# Nanobody mutants against an archaeal ZPR1-type zinc finger protein

The target is an archaeal zinc finger ZPR1-type domain-containing protein: MDEQDINIPCPICQQEGKLRMVAHVDEIPYFGEHTQVTVMCHACGWRQTDFIPAEGRKAGAWSLRIDDVKKLRSRVVRSSSCTVRIPELELEVMPGTNSTGYVSNIEGVLNRFIDIINMVRRDVVRDLSSPDAEQEELMQSLQTLDGLLHSIENAGNSTEFTVDFLDPNGHSMILDEDADERELTAEELEELPIGPDPAVFSSDDVAN

The starting nanobody, numbered sequentially along its chain: EVQLVESGGGLVQAGGSLRLSCVASGIGANLYYAAWYRQPPGNERDWVATIIGRVTSYADSVKGRFTVSRDNAKNTLYLQMNSLEPEDTATYYCWDIVNNIWGQGTLVTVSS

A model of the two together, with the target as the first chain:
Amino acid sequence: MDEQDINIPCPICQQEGKLRMVAHVDEIPYFGEHTQVTVMCHACGWRQTDFIPAEGRKAGAWSLRIDDVKKLRSRVVRSSSCTVRIPELELEVMPGTNSTGYVSNIEGVLNRFIDIINMVRRDVVRDLSSPDAEQEELMQSLQTLDGLLHSIENAGNSTEFTVDFLDPNGHSMILDEDADERELTAEELEELPIGPDPAVFSSDDVAN
Amino acid sequence: EVQLVESGGGLVQAGGSLRLSCVASGIGANLYYAAWYRQPPGNERDWVATIIGRVTSYADSVKGRFTVSRDNAKNTLYLQMNSLEPEDTATYYCWDIVNNIWGQGTLVTVSS
């Protein structure tokens, strides 16, 4: 797999002659033919990977009810534009500016939620140590977070819920015979990060 | 086969606006990683704007006046051009970066 230079300025640092692209067409088993694309800037280190299906796809959603521990192994393609939601738990992970695509399984998706919840939980525990702490509210928050962790950690065993992928580019999929696919509604498209909007016009963009 | 078709060019007075479209068709067409270039009469192609996934960037000469966007449902890339100047006169081309496919271009003429 060879790197190809792209003769455009880096979208993040604006330096010319520093972007390289690696692209190849490959089959993702059961998901079909995709072009895997990685763009890298050798000046600032910006990197983005996407899995672009060979056939055009509409803005779409996938849903899978996690009612059996076997569902944790079900394979997924999550694109860089995909919002992941667990509606029963009121949880959502939206794509950020530096989001990247990946191939994984449901367990990997759930581990992302666990990591985020644990990070918030550590902040709550730290805040409980403060002399000015709102003790009752913080303890209620901690109890809520522990309940969420319990639900996710026991998915398909003693708990069950739904995992939704909402993708305005339609590049995401859940591979399971019980998964439901549908088109996104116009209302959903208005509420999701839809395609690229104009970024900041200066060289001091928001890249971290 | 992959094909890109630009449209929306024409004659406009300085200070005016135009919106260019690039419609992609064919299996494997990819406007997720794309760019706009322009070629002024008698000159080389110049970079105008890039869209890579959700990230956009612009040449200094068009910043604040031009906006690139994409409609994935229509497999269409747009270039909104405002506050046009005679120096913007060129044939505008859409480029599918991943497949290295160019459109045929659409002519924009900005009169004084």
């Amino acid at each position: 797999m060879d790197e190809q230079d792209i003769n455009i300025p880096c979208p993040i640092c604006q330096q010319e002659g520093k972007l390289r692209m690696v692209a190849h067409v490959d089959e993702i088993p059961y998901f079909g033919e995709h072009t895997q694309v990685t763009v890298m800037c050798h000046a600032c280190g910006w990197r983005q990977t996407d899995f672009i299906p060979a056939e055009g796809r509409k803005a779409g959603a996938w849903s899978l009810r996690i009612d059996d521990v076997k569902k944790l192994r079900s394979r997924v393609v999550r694109s860089s534009s995909c919002t992941v939601r667990i509606p029963e738990l009121e949880l959502e992970v939206m794509p950020g500016t530096n989001s990247t695509g990946y191939v994984s399984n449901i367990e990997g998706v759930l581990n992302r939620f666990i990591d985020i919840i644990n990070m918030v939980r550590r902040d709550v525990v730290r805040d409980l140590s403060s002399p000015d702490a709102e003790q009752e509210e913080l303890m209620q928050s901690l109890q809520t977070l522990d309940g969420l962790l319990h639900s996710i950690e026991n998915a398909g065993n003693s708990t069950e819920f739904t995992v939704d992928f909402l993708d305005p580019n339609g590049h995401s999929m859940i591979l399971d015979e019980d998964a439901d696919e549908r088109e996104l509604t116009a209302e959903e498209l208005e509420e999701l990060p839809i395609g690229p909007d104009p970024a900041v016009f200066s060289s001091d963009d928001v890249a971290n | 086969e992959v094909q890109l078709v630009e449209s929306g060019g024409g004659l406009v007075q300085a200070g005016g606006s135009l919106r260019l479209s690039c419609v992609a068709s064919g299996i494997g067409a990819n406007l997720y990683y794309a760019a706009w270039y322009r070629q002024p009469p008698g000159n080389e192609r110049d970079w105008v704007a890039t869209i890579i996934g959700r990230v956009t960037s612009y040449a200094d000469s068009v910043k604040g006046r031009f906006t690139v966007s994409r409609d994935n449902a229509k497999n269409t890339l747009y270039l909104q051009m405002n506050s046009l100047e005679p120096e913007d006169t060129a044939t505008y081309y859409c480029w599918d970066i991943v497949n290295n496919i160019w459109g045929q271009g659409t002519l924009v003429t900005v009169s004084s």

All structures and binding effects described here are computed, and none is measured.

1. What does I97L do in CDR3, where the binder's Ile97 rests against the target's Ile6 and Met21? The mutant ranks about level with the starting design, which remains the parent. Leu97 keeps Met21 but loses Ile6, while CDR2 picks up contacts elsewhere. A similarly sized hydrophobic side chain seems to serve about equally well.

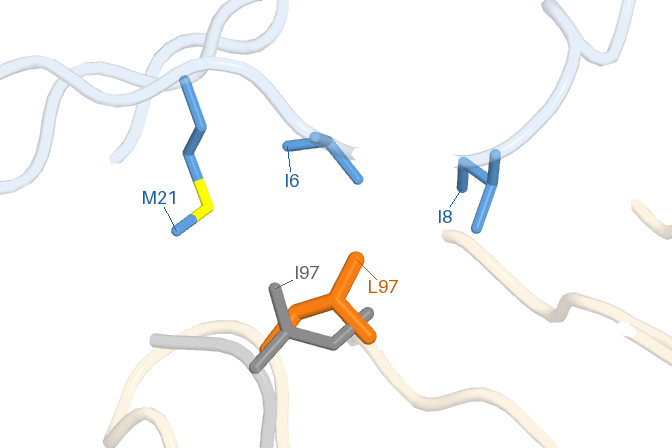
I97L beside target Ile6, Ile8 and Met21, with the old side chain gray, the new one orange and the target's residues blue. Each close-up shows one of several predicted models, with close polar atoms joined by dashes; the text follows the consensus of the predictions, so the two can differ.

2. How does R54G fare in CDR2, where Arg54 only grazes the target's Ser80, Pro95, Gly96, Pro193 and Pro196? It outperforms the parent in silico and is carried forward. The pose shifts, Gly54 lies lightly against target residues 194 to 196, and the binder's Ile52 gains the target's Ile8. Removing a long, little-used side chain may let the loop settle.

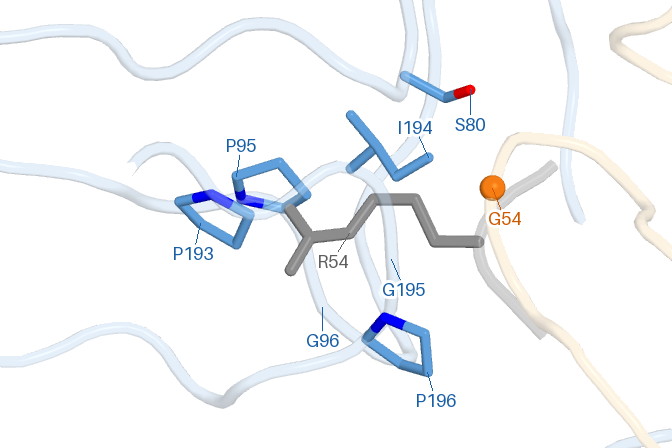
R54G with target Ser80, Pro95, Gly96 and Pro193 to Pro196.

3. What follows from Y33M in CDR1, where Tyr33 lies against the target's Val37, Val39, Asp50 and Ile52 and hydrogen-bonds to Asp50? The swap is predicted to impair binding and is dropped. Met33 only brushes target Val39 and Gln48, and the binder's Ile52 loses Ile8. Methionine probably cannot replace a broad ring tipped with a hydrogen-bonding hydroxyl.

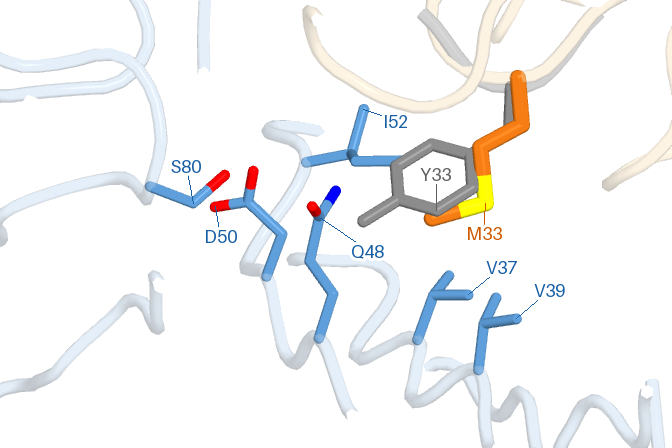
Y33M with target Val37, Val39, Gln48, Asp50 and Ile52.

4. What happens with I52L, given that the binder's Ile52 in CDR2 touches the target's Ile8 and Val39? This mutant ranks higher and becomes the parent. In a shifted pose, Leu52 keeps Ile8, trades Val39 for Trp46 and makes a backbone hydrogen bond to the target's Gln48. The binder's Tyr33 also reaches target Met21. Leucine branches farther from the backbone, which may let the main chain approach the target's strand.

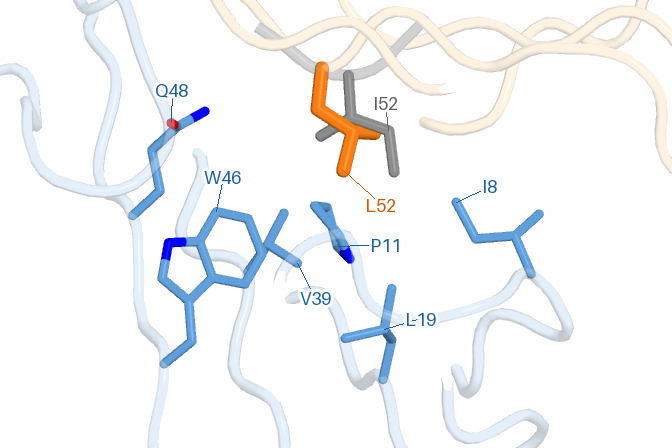
I52L with target Ile8, Val39, Trp46 and Gln48.

5. How does Y32F+T56K+S57D+N100Q compare? In CDR1, Tyr32 contacts the target's Ile52, Asn169 and His171, hydrogen-bonding to the last. In CDR2, Thr56 skims target Ile194 and Ser57 has no lasting partner, while Asn100 in CDR3 skims target Gln4. The mutant is far superior by the score, and all four swaps are kept. Phe32 gives up the hydrogen bond but adds target Asp50 and Ser81. Lys56 settles against Ile194, Asp57 hydrogen-bonds to target Gln14, and Gln100 meets Gln4. Elsewhere, the binder's Tyr33 loses target Met21 and Ile52. Fuller contact at the swapped sites may explain the gain, but no single swap can take the credit.

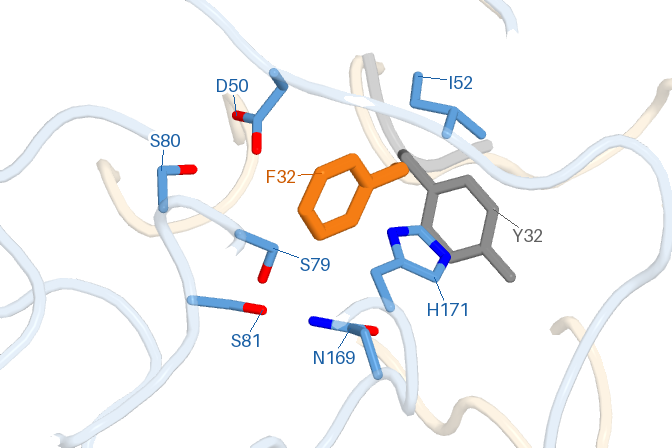
Y32F with target Asp50, Ile52, Ser81, Asn169 and His171.

6. What is the effect of G54F, now that the binder's Gly54 makes a backbone hydrogen bond to the target's Ser80? It underperforms badly in silico, so glycine stays. Phe54 touches target Ser81, Pro95, Gly96, Pro193 and Pro196, but the hydrogen bond disappears, Phe32 loses Ser81 and Lys56 loses Ile194. As with arginine, bulk here probably keeps the loop from seating closely.

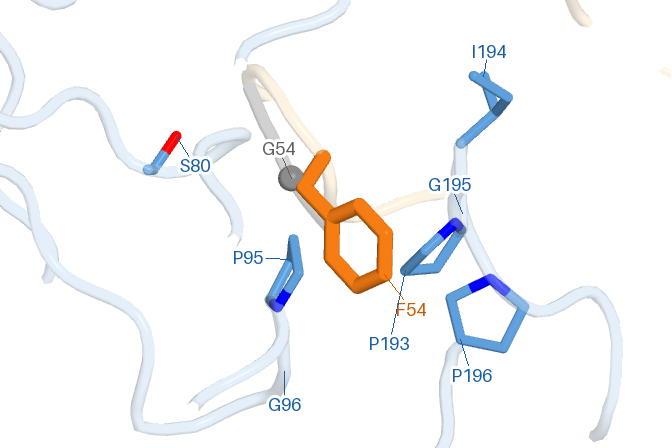
G54F with target Ser80, Pro95, Gly96 and Pro193 to Pro196.

7. Where does V98T rank, with the binder's Val98 in CDR3 leaning on the target's Val37? It is about even with the parent and is not adopted. Thr98 makes only glancing contact with target Met21, Thr35, Val37 and Ile52. Firm hydrophobic contact here appears to matter little.

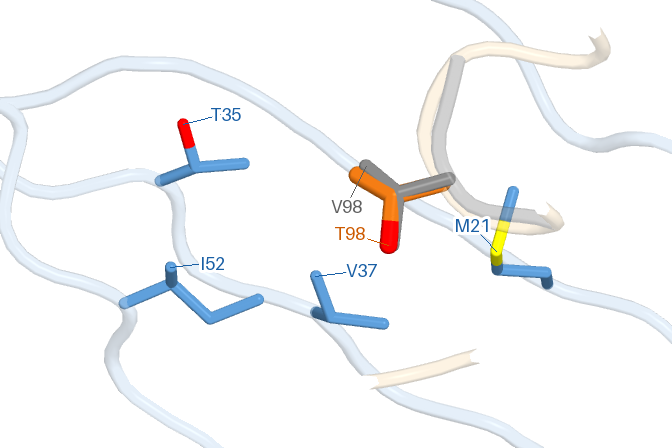
V98T with target Met21, Thr35, Val37 and Ile52.

8. What does W95F change, given that the binder's Trp95 in CDR3 touches the target's Ile6? Predicted binding is much the same, and the parent stands. Phe95 has no stable contact with the target, and the binder's framework Tyr37 loses target Ile8. These contacts seem dispensable.

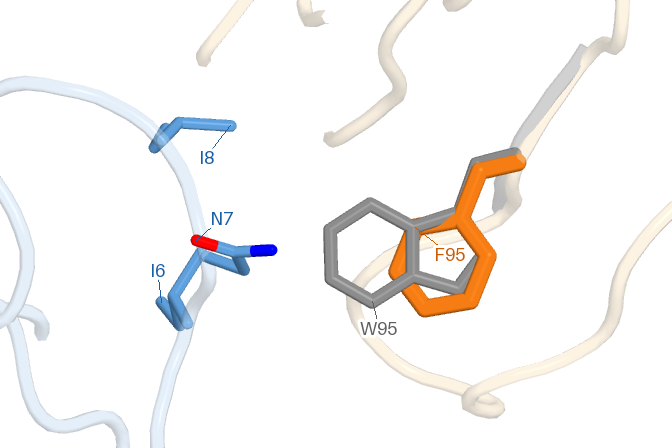
W95F with target Ile6, Asn7 and Ile8.

9. How does V98M perform in place of the valine that touches the target's Val37? The swap is expected neither to help nor to hurt, so Val98 stays. Met98 keeps Val37 and extends to target Met21 and Ile52. Since both threonine and methionine come out level, this position looks tolerant.

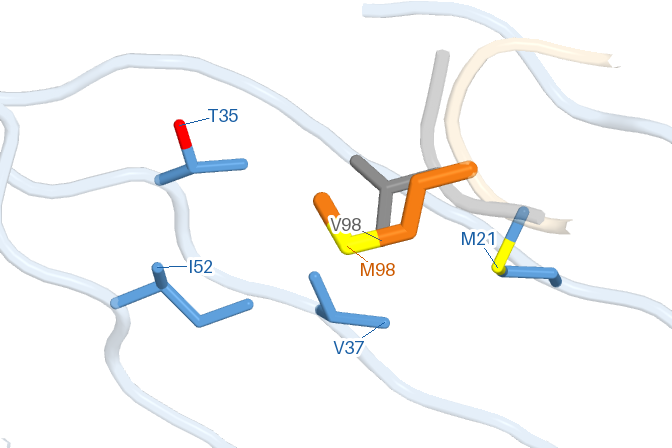
V98M with target Met21, Thr35, Val37 and Ile52.

10. What comes of T50N in CDR2, where the binder's Thr50 sits against the target's Ile8? The mutant ranks alongside the parent and is set aside. Asn50 also sits against Ile8, suggesting that either small polar residue can fill the space.

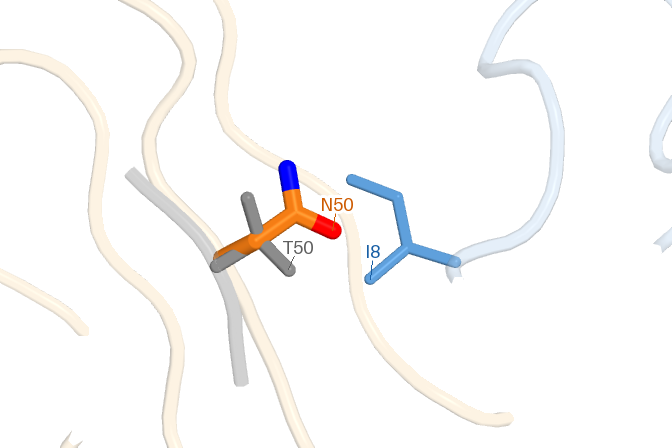
T50N with target Ile8.

11. How does Y33S fare, when the binder's Tyr33 covers the target's Val37, Val39 and Asp50 and hydrogen-bonds to Gln48 and Asp50? It ranks far lower and is discarded. Ser33 holds no lasting contact, the pose moves, and the binder's Leu52 loses target Ile8. Serine has a hydroxyl but presumably lacks the reach to use it. Together with the methionine result, this suggests the site favors tyrosine's combination of ring and polar tip.

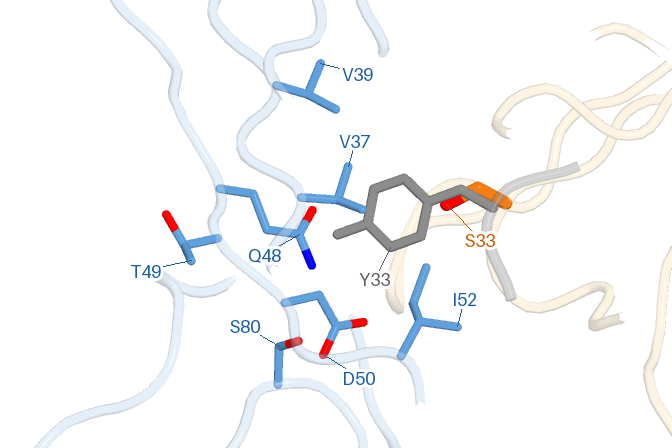
Y33S with target Val37, Val39, Gln48 and Asp50.

12. What does W95H do to a binder whose Trp95 rests on the target's Ile6? The ranking is essentially unchanged, and tryptophan is retained. Like phenylalanine, His95 finds no steady partner, and the binder's Tyr37 again loses target Ile8. The large ring seems to contribute little to predicted binding.

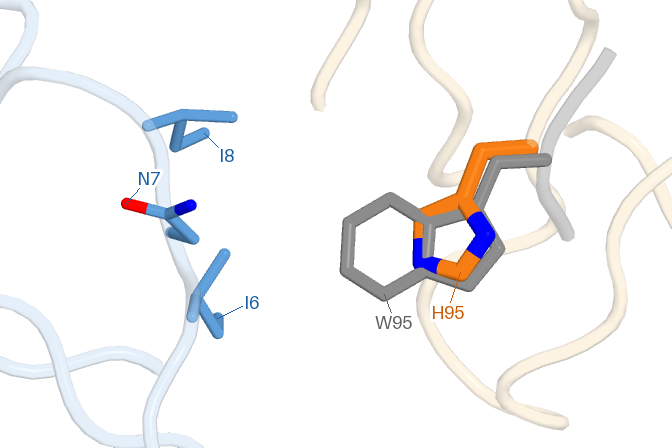
W95H with target Ile6, Asn7 and Ile8.

13. What results from N30I+F32Y+V55S+D57A? In CDR1, Asn30 grazes the target's Ile52, and Phe32 touches target Asp50, Ile52, Ser81, Asn169 and His171. In CDR2, Val55 contacts target Pro11, Gly96 and Thr97, and Asp57 hydrogen-bonds to target Gln14. The combination is predicted to impair binding greatly and is dropped. Ile30 meets Ile52, while Tyr32 regains its hydrogen bond to His171 but loses Asp50 and Ser81. Ser55 keeps Pro11 and hydrogen-bonds to target Gln48 but leaves Gly96 and Thr97. Ala57 touches Pro11 and forfeits the bond to Gln14. The binder's framework Arg70 also loses its bond to Asn169. The losses may outweigh the gains, though the blame cannot be divided among the swaps.

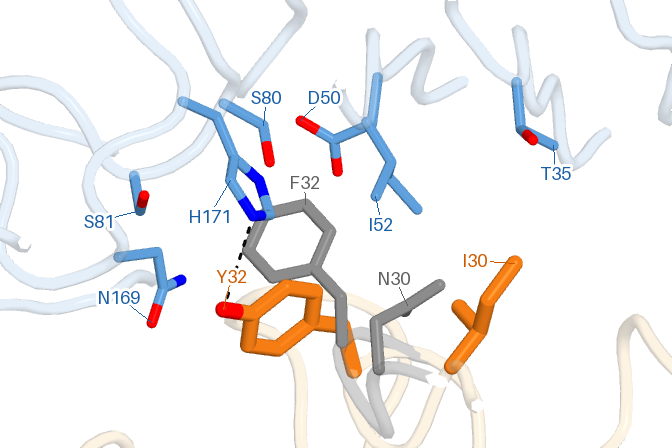
F32Y and N30I with target Asp50, Ile52, Ser81, Asn169 and His171.

14. How does F32L+Y33H+L52E+G54N compare? The binder's Phe32 and Tyr33 cover the target patch around Asp50, Leu52 touches target Ile8 and Trp46, and the backbones of Leu52 and Gly54 hydrogen-bond to target Gln48 and Ser80, respectively. The mutant is far inferior by the score, and the parent is kept. No reliable pose emerges, so new contacts cannot be described. Shrinking two rings, placing a charge at a hydrophobic site and replacing the glycine could each contribute.

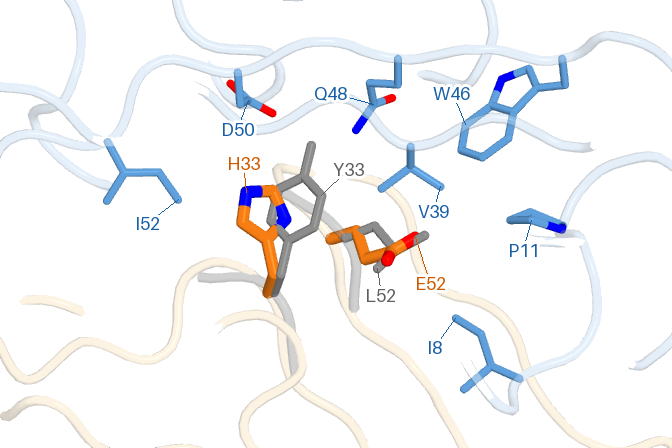
Y33H and L52E, laid onto the parent's pose, with target Ile8, Val39, Trp46, Gln48 and Asp50.

15. What is the effect of V55F, where the binder's Val55 nestles against the target's Pro11, Gly96 and Thr97? It is expected to hurt and is not kept. Phe55 retains Gly96 and Thr97 and reaches target Ile12, Trp46 and Gln48, but loses Pro11. The binder's framework Asn72 switches its hydrogen bond from the backbone of target Arg57 to that of Pro168. The ring may be too large to fit without disturbing its surroundings.

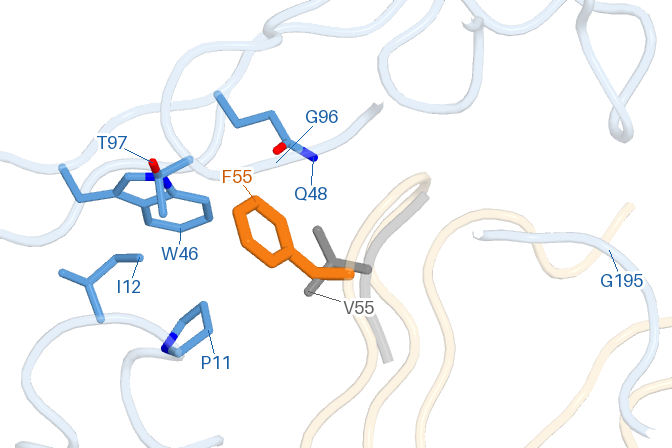
V55F with target Pro11, Ile12, Trp46, Gln48, Gly96 and Thr97.

16. What happens with I97F, where the binder's Ile97 touches the target's Ile6 and Met21? The mutant underperforms by a wide margin in silico, leaving the parent in place. Phe97 keeps both partners and adds a backbone hydrogen bond to target Gln4, but the pose shifts. The binder's Phe32 loses target Asp50 and Ser81, and Tyr37 loses its bond to the backbone of target Asn7. Since leucine is tolerated, the ring's bulk probably pushes the binder out of position.

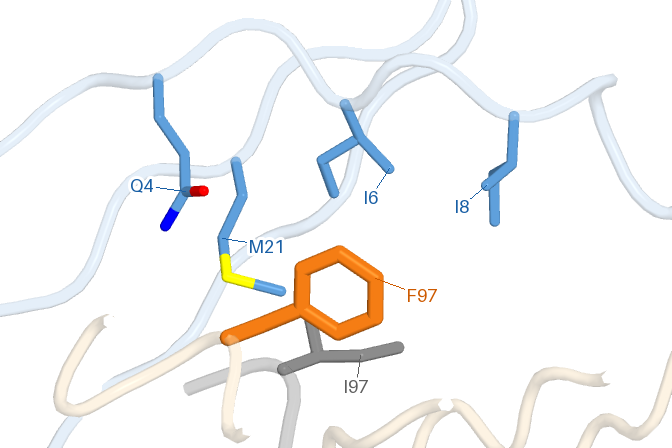
I97F with target Gln4, Ile6, Ile8 and Met21.

The best design carries Y32F+I52L+R54G+T56K+S57D+N100Q, ranks far above the start and has a confidently predicted interface: EVQLVESGGGLVQAGGSLRLSCVASGIGANLFYAAWYRQPPGNERDWVATILGGVKDYADSVKGRFTVSRDNAKNTLYLQMNSLEPEDTATYYCWDIVNQIWGQGTLVTVSS

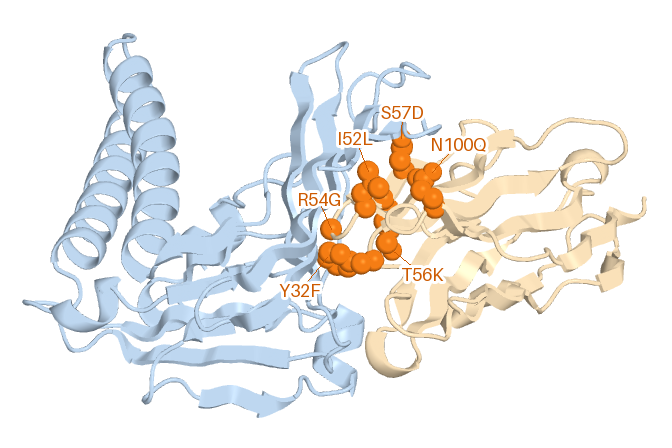
The whole final complex, with the target pale blue, the binder pale orange and side chains that differ from the start as orange spheres.

Against this target, the predictions favor a binder with tyrosine at position 33, covering the target's Val37 and Val39 and hydrogen-bonding to Gln48 and Asp50. In CDR2 they favor leucine at 52 against target Ile8 and Trp46, glycine at 54 near Ser80, and a compact valine at 55 against Pro11. Position 97 suits isoleucine or leucine beside target Met21. The binder's Phe32, Lys56, Asp57 and Gln100 are favored as a group, with their separate contributions unknown. Binder positions 50, 95 and 98 tolerate the swaps tried.

The predictions argue against replacing Tyr33, putting a large side chain at 54, or placing phenylalanine at 55 or 97. Extra contacts at one position can come at the cost of the fit elsewhere.